Side-chain substitutions in a minibinder against a PilT domain protein

The target, a PilT domain protein from Burkholderiaceae: MMRVLLDSHVYIWRVSKDRRMPARIRKSIDEAEQVYVSTATIWELSIKAARGKLEPRAAQALDELEAQPFIVLPVQLKHAKAVRDMPDLHRDPFDRLLVAQARTESLRFLTVDSELSEYLAETTEA

The starting binder, 69 residues long: MPPPPLSPERRARLKAEYEREKHRRKGLGPDEPIDMIAAAVLMTEQQESAKREGLTTAEFFSIMAEIFA

The site is mostly helical. Binder helix 2 lies against target P74, A80, P93, F94 and L97, and its T44 hydrogen-bonds to target T39. Binder helix 3 begins with backbone hydrogen bonds to target E66, then runs past target I42, S46 and A50. Both helices touch target W43.

All structures and binding changes here are computed, not measured in the lab. Each candidate carries substitutions in the parent sequence, meaning the best binder so far.

1. True or false: with V41F+F61Q, the binder no longer binds as well as the parent sequence. True; predicted binding is far weaker. In the parent, V41 on helix 2 grazes target V75, Q76 and A80, while F61 on helix 3 rests against target T39, I42 and W43. The candidate has no reliable placement. Trading an aromatic ring for a polar amide plausibly costs hydrophobic packing, though added bulk at 41 may contribute.

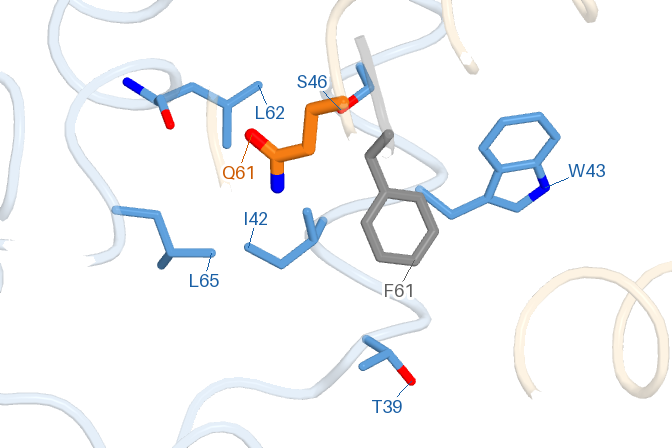
F61Q overlaid on the parent's pose, with the old side chain gray, the new one orange and target T39, I42, W43, S46, L62 and L65 blue. In every panel, a dashed line is a polar contact in that particular model; the text counts only contacts that most of the models share.

2. What's the likely effect of L55I? A predicted gain in binding. This loop position makes no lasting contact with the target as either leucine or isoleucine, so the contacts do not explain the result. L55I joins the parent sequence.

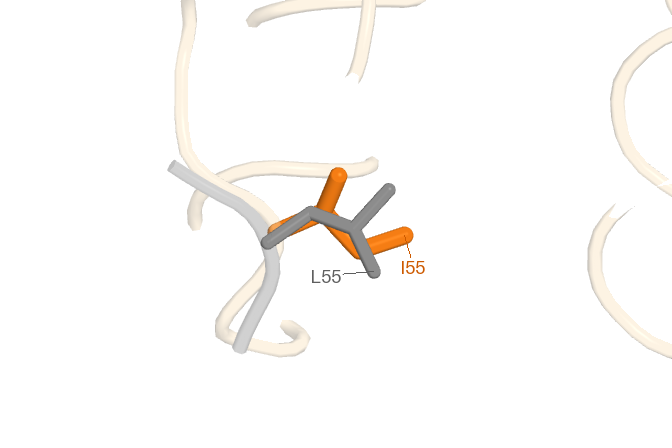
L55I, with no target residue near enough to show.

3. Is F61I something I'd regret ordering? Probably; modelled binding gets much worse. The phenylalanine sits against target T39, I42 and W43, whereas the isoleucine version cannot be placed with confidence. This lone substitution suggests that hydrophobicity is not enough here, and that the ring's reach or flat face matters.

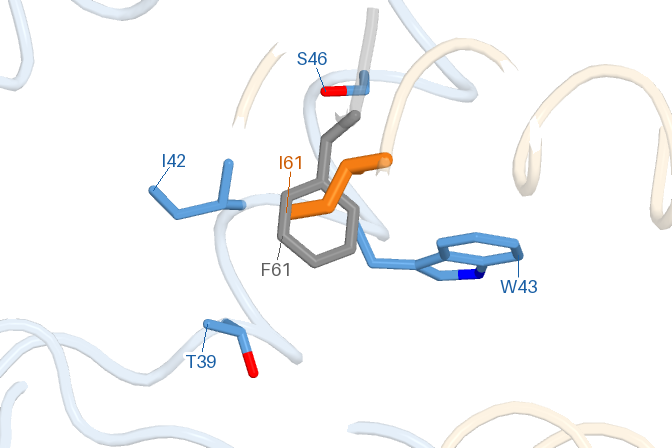
F61I beside target T39, I42, W43 and S46.

4. True or false: E48W+F61L strengthens binding. False; it is expected to be far weaker. Binder E48, on helix 2, only brushes target P74, while F61 covers the patch around target I42. No dependable complex emerges afterward. Losing the ring fits the earlier results at 61, although the large tryptophan could also be responsible.

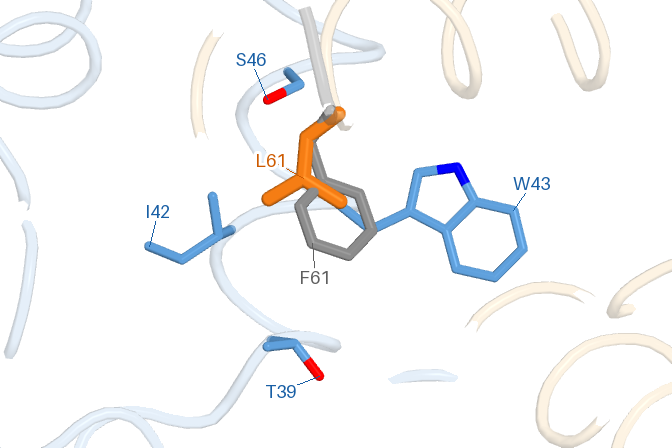
F61L beside target T39, I42, W43 and S46.

5. Gain, loss or no change from A39G+M43F? A large predicted loss. Both helix 2 residues face target W43 in the parent, A39 lightly and M43 more fully, and the candidate's position on the target is uncertain. Glycine may loosen the helix, or a rigid ring may not fit where flexible methionine does.

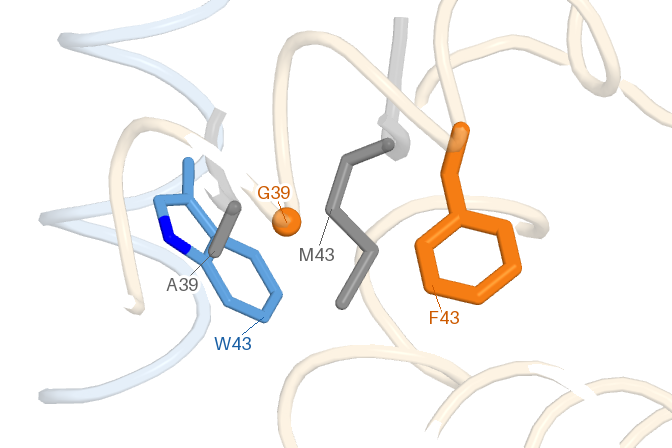
A39G+M43F beside target W43.

6. Suppose someone swaps in M43P+A69K. Is that an upgrade for binding? No, a steep predicted downgrade. Binder M43 leans on target W43 and the terminal A69 on target A50, but the candidate finds no convincing fit. Proline tends to break helices, and lysine may be repelled by nearby target R51. Either could account for the loss.

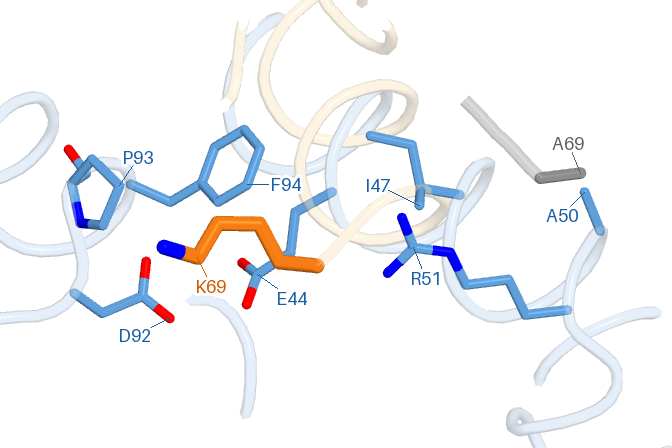
A69K overlaid on the parent's pose, among target E44, I47, A50, R51, D92, P93 and F94.

7. True or false: with E19D+A65G, the binder no longer binds as well as the parent sequence. False; it is predicted to bind better. Position 19, on helix 1, has no stable target contact before or after. On helix 3, A65 presses against target S46 and I47, whereas glycine only skims these, W43 and A50. Binder F61 gains a backbone hydrogen bond with target S46. Binder T44 switches its hydrogen bond from target T39 to the backbone of target V75, losing its packing on P74 and V75. Removing a methyl group may let helix 3 settle differently, but neither substitution is tested alone. Both carry forward.

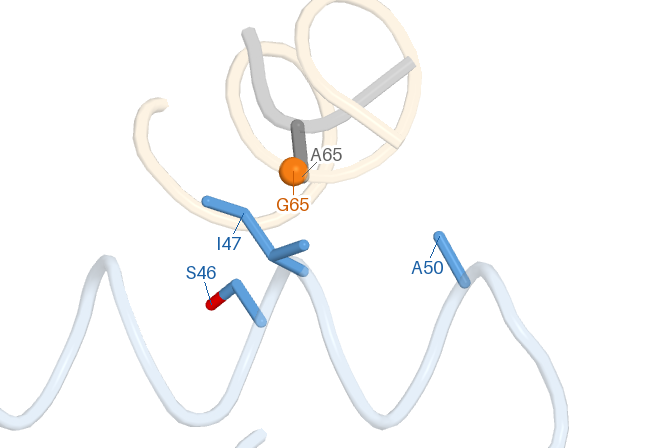
A65G beside target S46, I47 and A50.

8. What's the likely effect of M36L+E66Q? A large loss in computed binding. On helix 2, M36 reaches target W43, P93 and F94, while leucine keeps only P93. Binder position 66 just grazes target A50 either way. Binder T44 and A69 regain contacts, but V41 leaves target L77 and F61 loses its bond with target S46. Methionine's longer reach may matter, though the two substitutions cannot be separated.

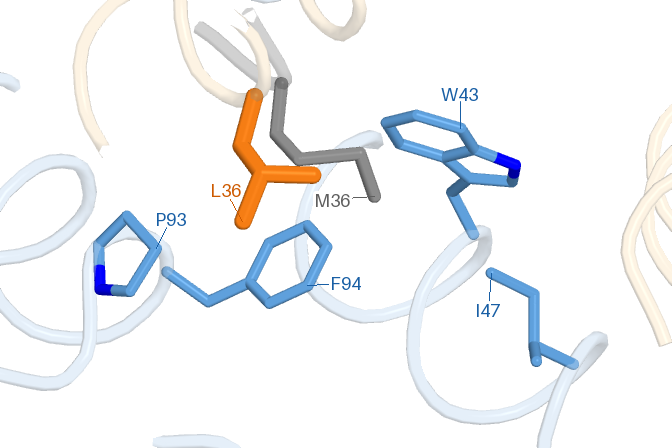
M36L beside target W43, I47, P93 and F94.

9. Is K15R something I'd regret ordering? Not really; predicted binding is about the same. This helix 1 position keeps its positive charge and engages the target with neither side chain, which fits the neutral result. The parent sequence keeps K15.

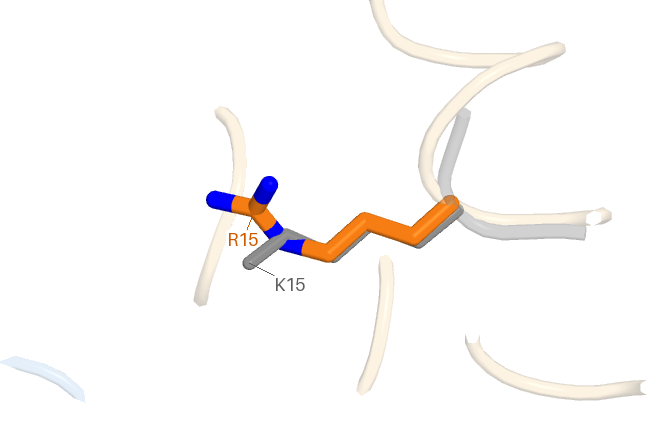
K15R, with no target residue near enough to show.

10. True or false: A40Y+T56N strengthens binding. False; modelled binding falls sharply. Binder A40, on helix 2, nestles against target W43 and V75, and loop residue T56 touches target E66. The candidate's contacts cannot be read reliably. Tyrosine is probably too large for the space alanine occupies, though the loop change may also hurt.

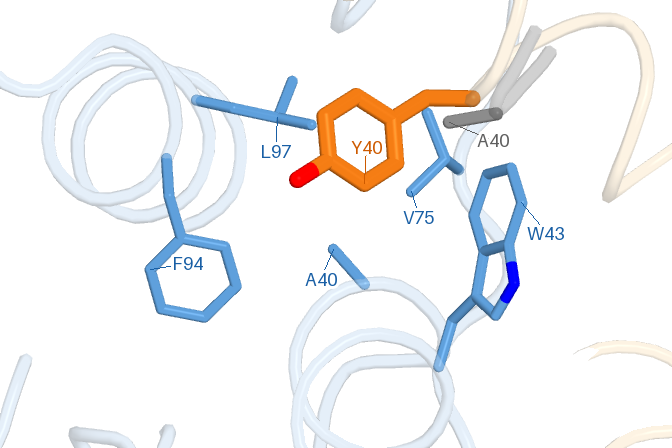
Binder A40Y beside target A40, W43, V75, F94 and L97.

11. Gain, loss or no change from M43L+F68L? A predicted gain. Both leucines keep contact with target W43, although position 68, on helix 3, gives up target I47. Binder M36, A39 and A40 come away from W43, while binder T44 recovers its hydrogen bond to target T39 and its packing on P74 and V75. Compact hydrophobic side chains around the tryptophan may let helix 2 seat better. The credit belongs to the pair, and both enter the parent sequence.

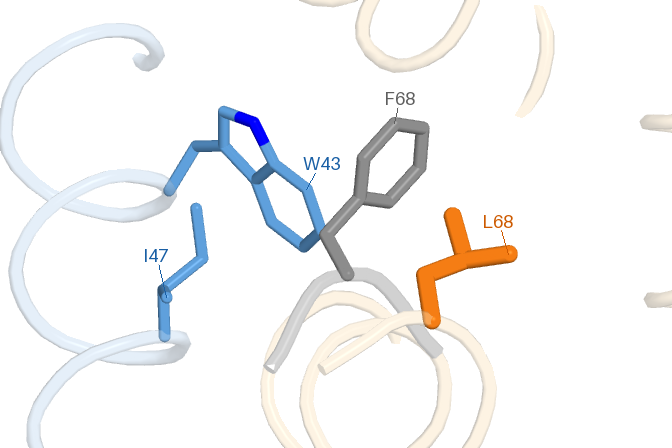
F68L beside target W43 and I47.

12. Suppose someone swaps in M36A+L43D. Is that an upgrade? No, a major downgrade in expected binding. In the parent, M36 covers target P93 and F94, and L43 meets target W43. The candidate has no trustworthy bound arrangement. Alanine probably falls short of the first patch, and aspartate would put a charge against an aromatic surface.

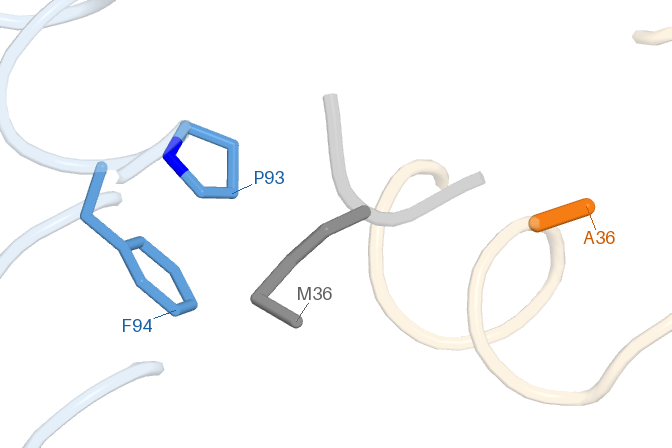
M36A overlaid on the parent's pose, beside target P93 and F94.

13. True or false: with V41L+M64W, the binder no longer binds as well as the parent sequence. True, by a wide predicted margin. Leucine at 41 adds target V75 and Q76 to valine's contact with L77, and binder M36 and A69 pick up target W43 and A50, respectively. On helix 3, tryptophan loses the faint touch that M64 has with target W43. These mostly added contacts do not explain the loss.

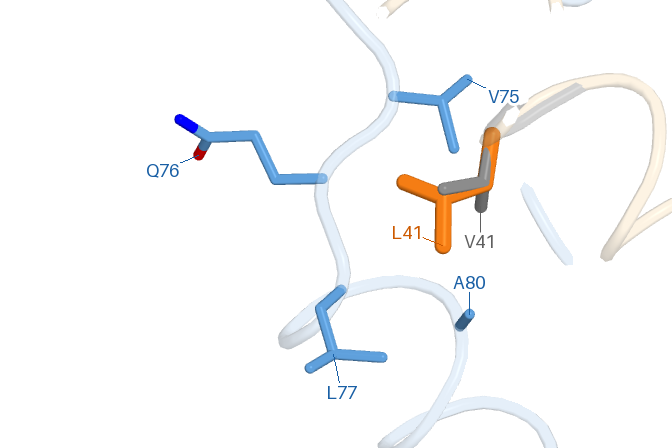
V41L beside target V75, Q76, L77 and A80.

14. What's the likely effect of S62D? A large predicted loss. Binder S62, on helix 3, lightly touches target S46, and with aspartate the binder cannot be confidently positioned. There may be too little room or water here for a larger, charged group.

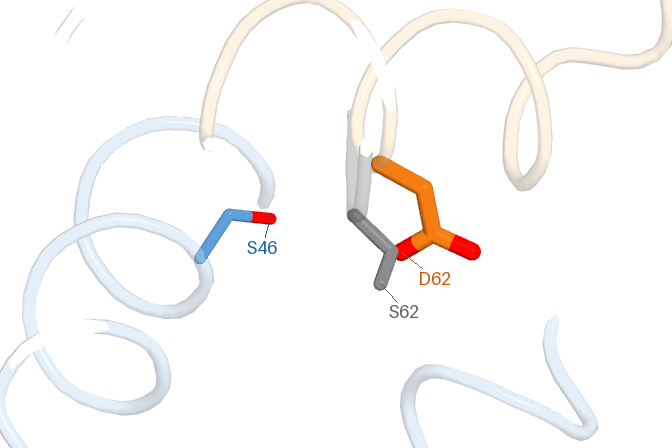
S62D beside target S46.

15. Is I37F+A58I something I'd regret ordering? Probably; computed binding is far poorer. On helix 2, phenylalanine keeps the contacts of I37 with target A80, V83 and P93 and adds L97. Near the start of helix 3, isoleucine keeps target D63 and gains L62, but lacks alanine's backbone hydrogen bond to target E66. Binder T56 also leaves that glutamate, and binder L68 leaves target W43 as binder M36 and A40 return to it. Bulk at 58 may dislodge helix 3, though I37F could share the blame.

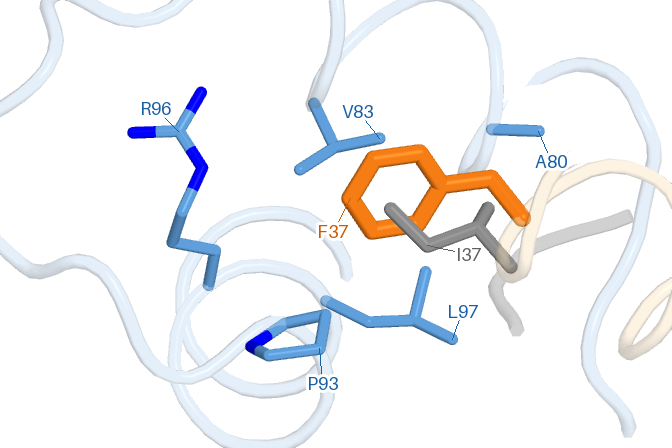
I37F beside target A80, V83, P93, R96 and L97.

16. True or false: M36L+A58V strengthens binding. False; it is predicted to weaken. Leucine at 36 keeps target F94 but loses P93. Valine at 58 meets target L62 and L65 instead of D63, and the backbone bond to target E66 disappears. Binder T57 gains target I42, while binder T56 again parts from target E66. Both substitutions echo earlier losses, suggesting a need for reach at 36 and small size at 58, but neither is isolated.

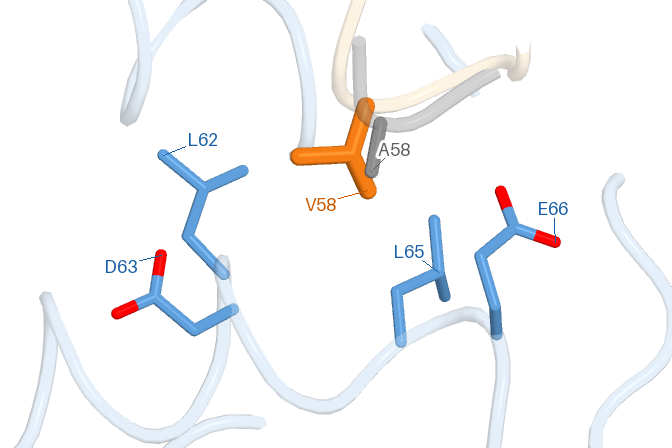
A58V beside target L62, D63, L65 and E66.

The best design is candidate 11, which carries E19D+M43L+L55I+A65G+F68L. Its interface is modelled with confidence, and it is predicted to bind far better than the start.

Its sequence: MPPPPLSPERRARLKAEYDREKHRRKGLGPDEPIDMIAAAVLLTEQQESAKREGITTAEFFSIMGEILA

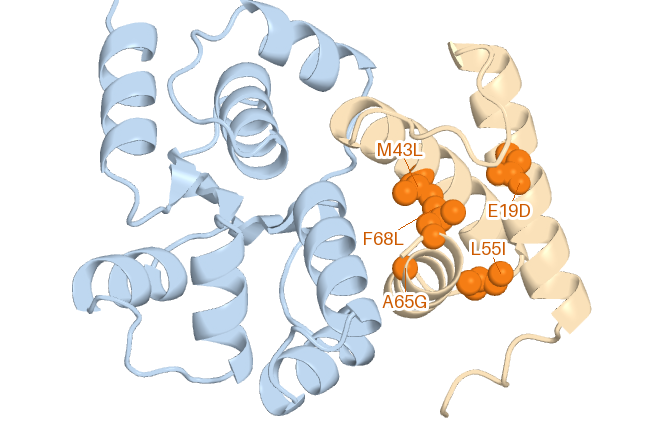
The final complex, with the target pale blue, the binder pale orange and side chains that differ from the start as orange spheres.

The predictions favor a largely hydrophobic binder face held by a few hydrogen bonds. The clearest preference is phenylalanine at 61, against target T39, I42 and W43, with leucines at 43 and 68 also meeting that tryptophan. On helix 2, long M36 covers target P93 and F94, I37 meets target A80 and V83, and compact A40 and V41 fit target V75 and L77. The polar anchors are binder T44, bonded to target T39, and binder T57 and A58, bonded to target E66. Isoleucine at 55 is favored for reasons unseen, and glycine at 65 in combination with E19D.

The predictions argue most directly against losing the ring at binder position 61 or placing aspartate at 62. Less certainly, since the evidence comes from paired substitutions, they disfavor shorter side chains at 36, extra bulk at 40, 41 or 58, and phenylalanine, proline or aspartate at 43.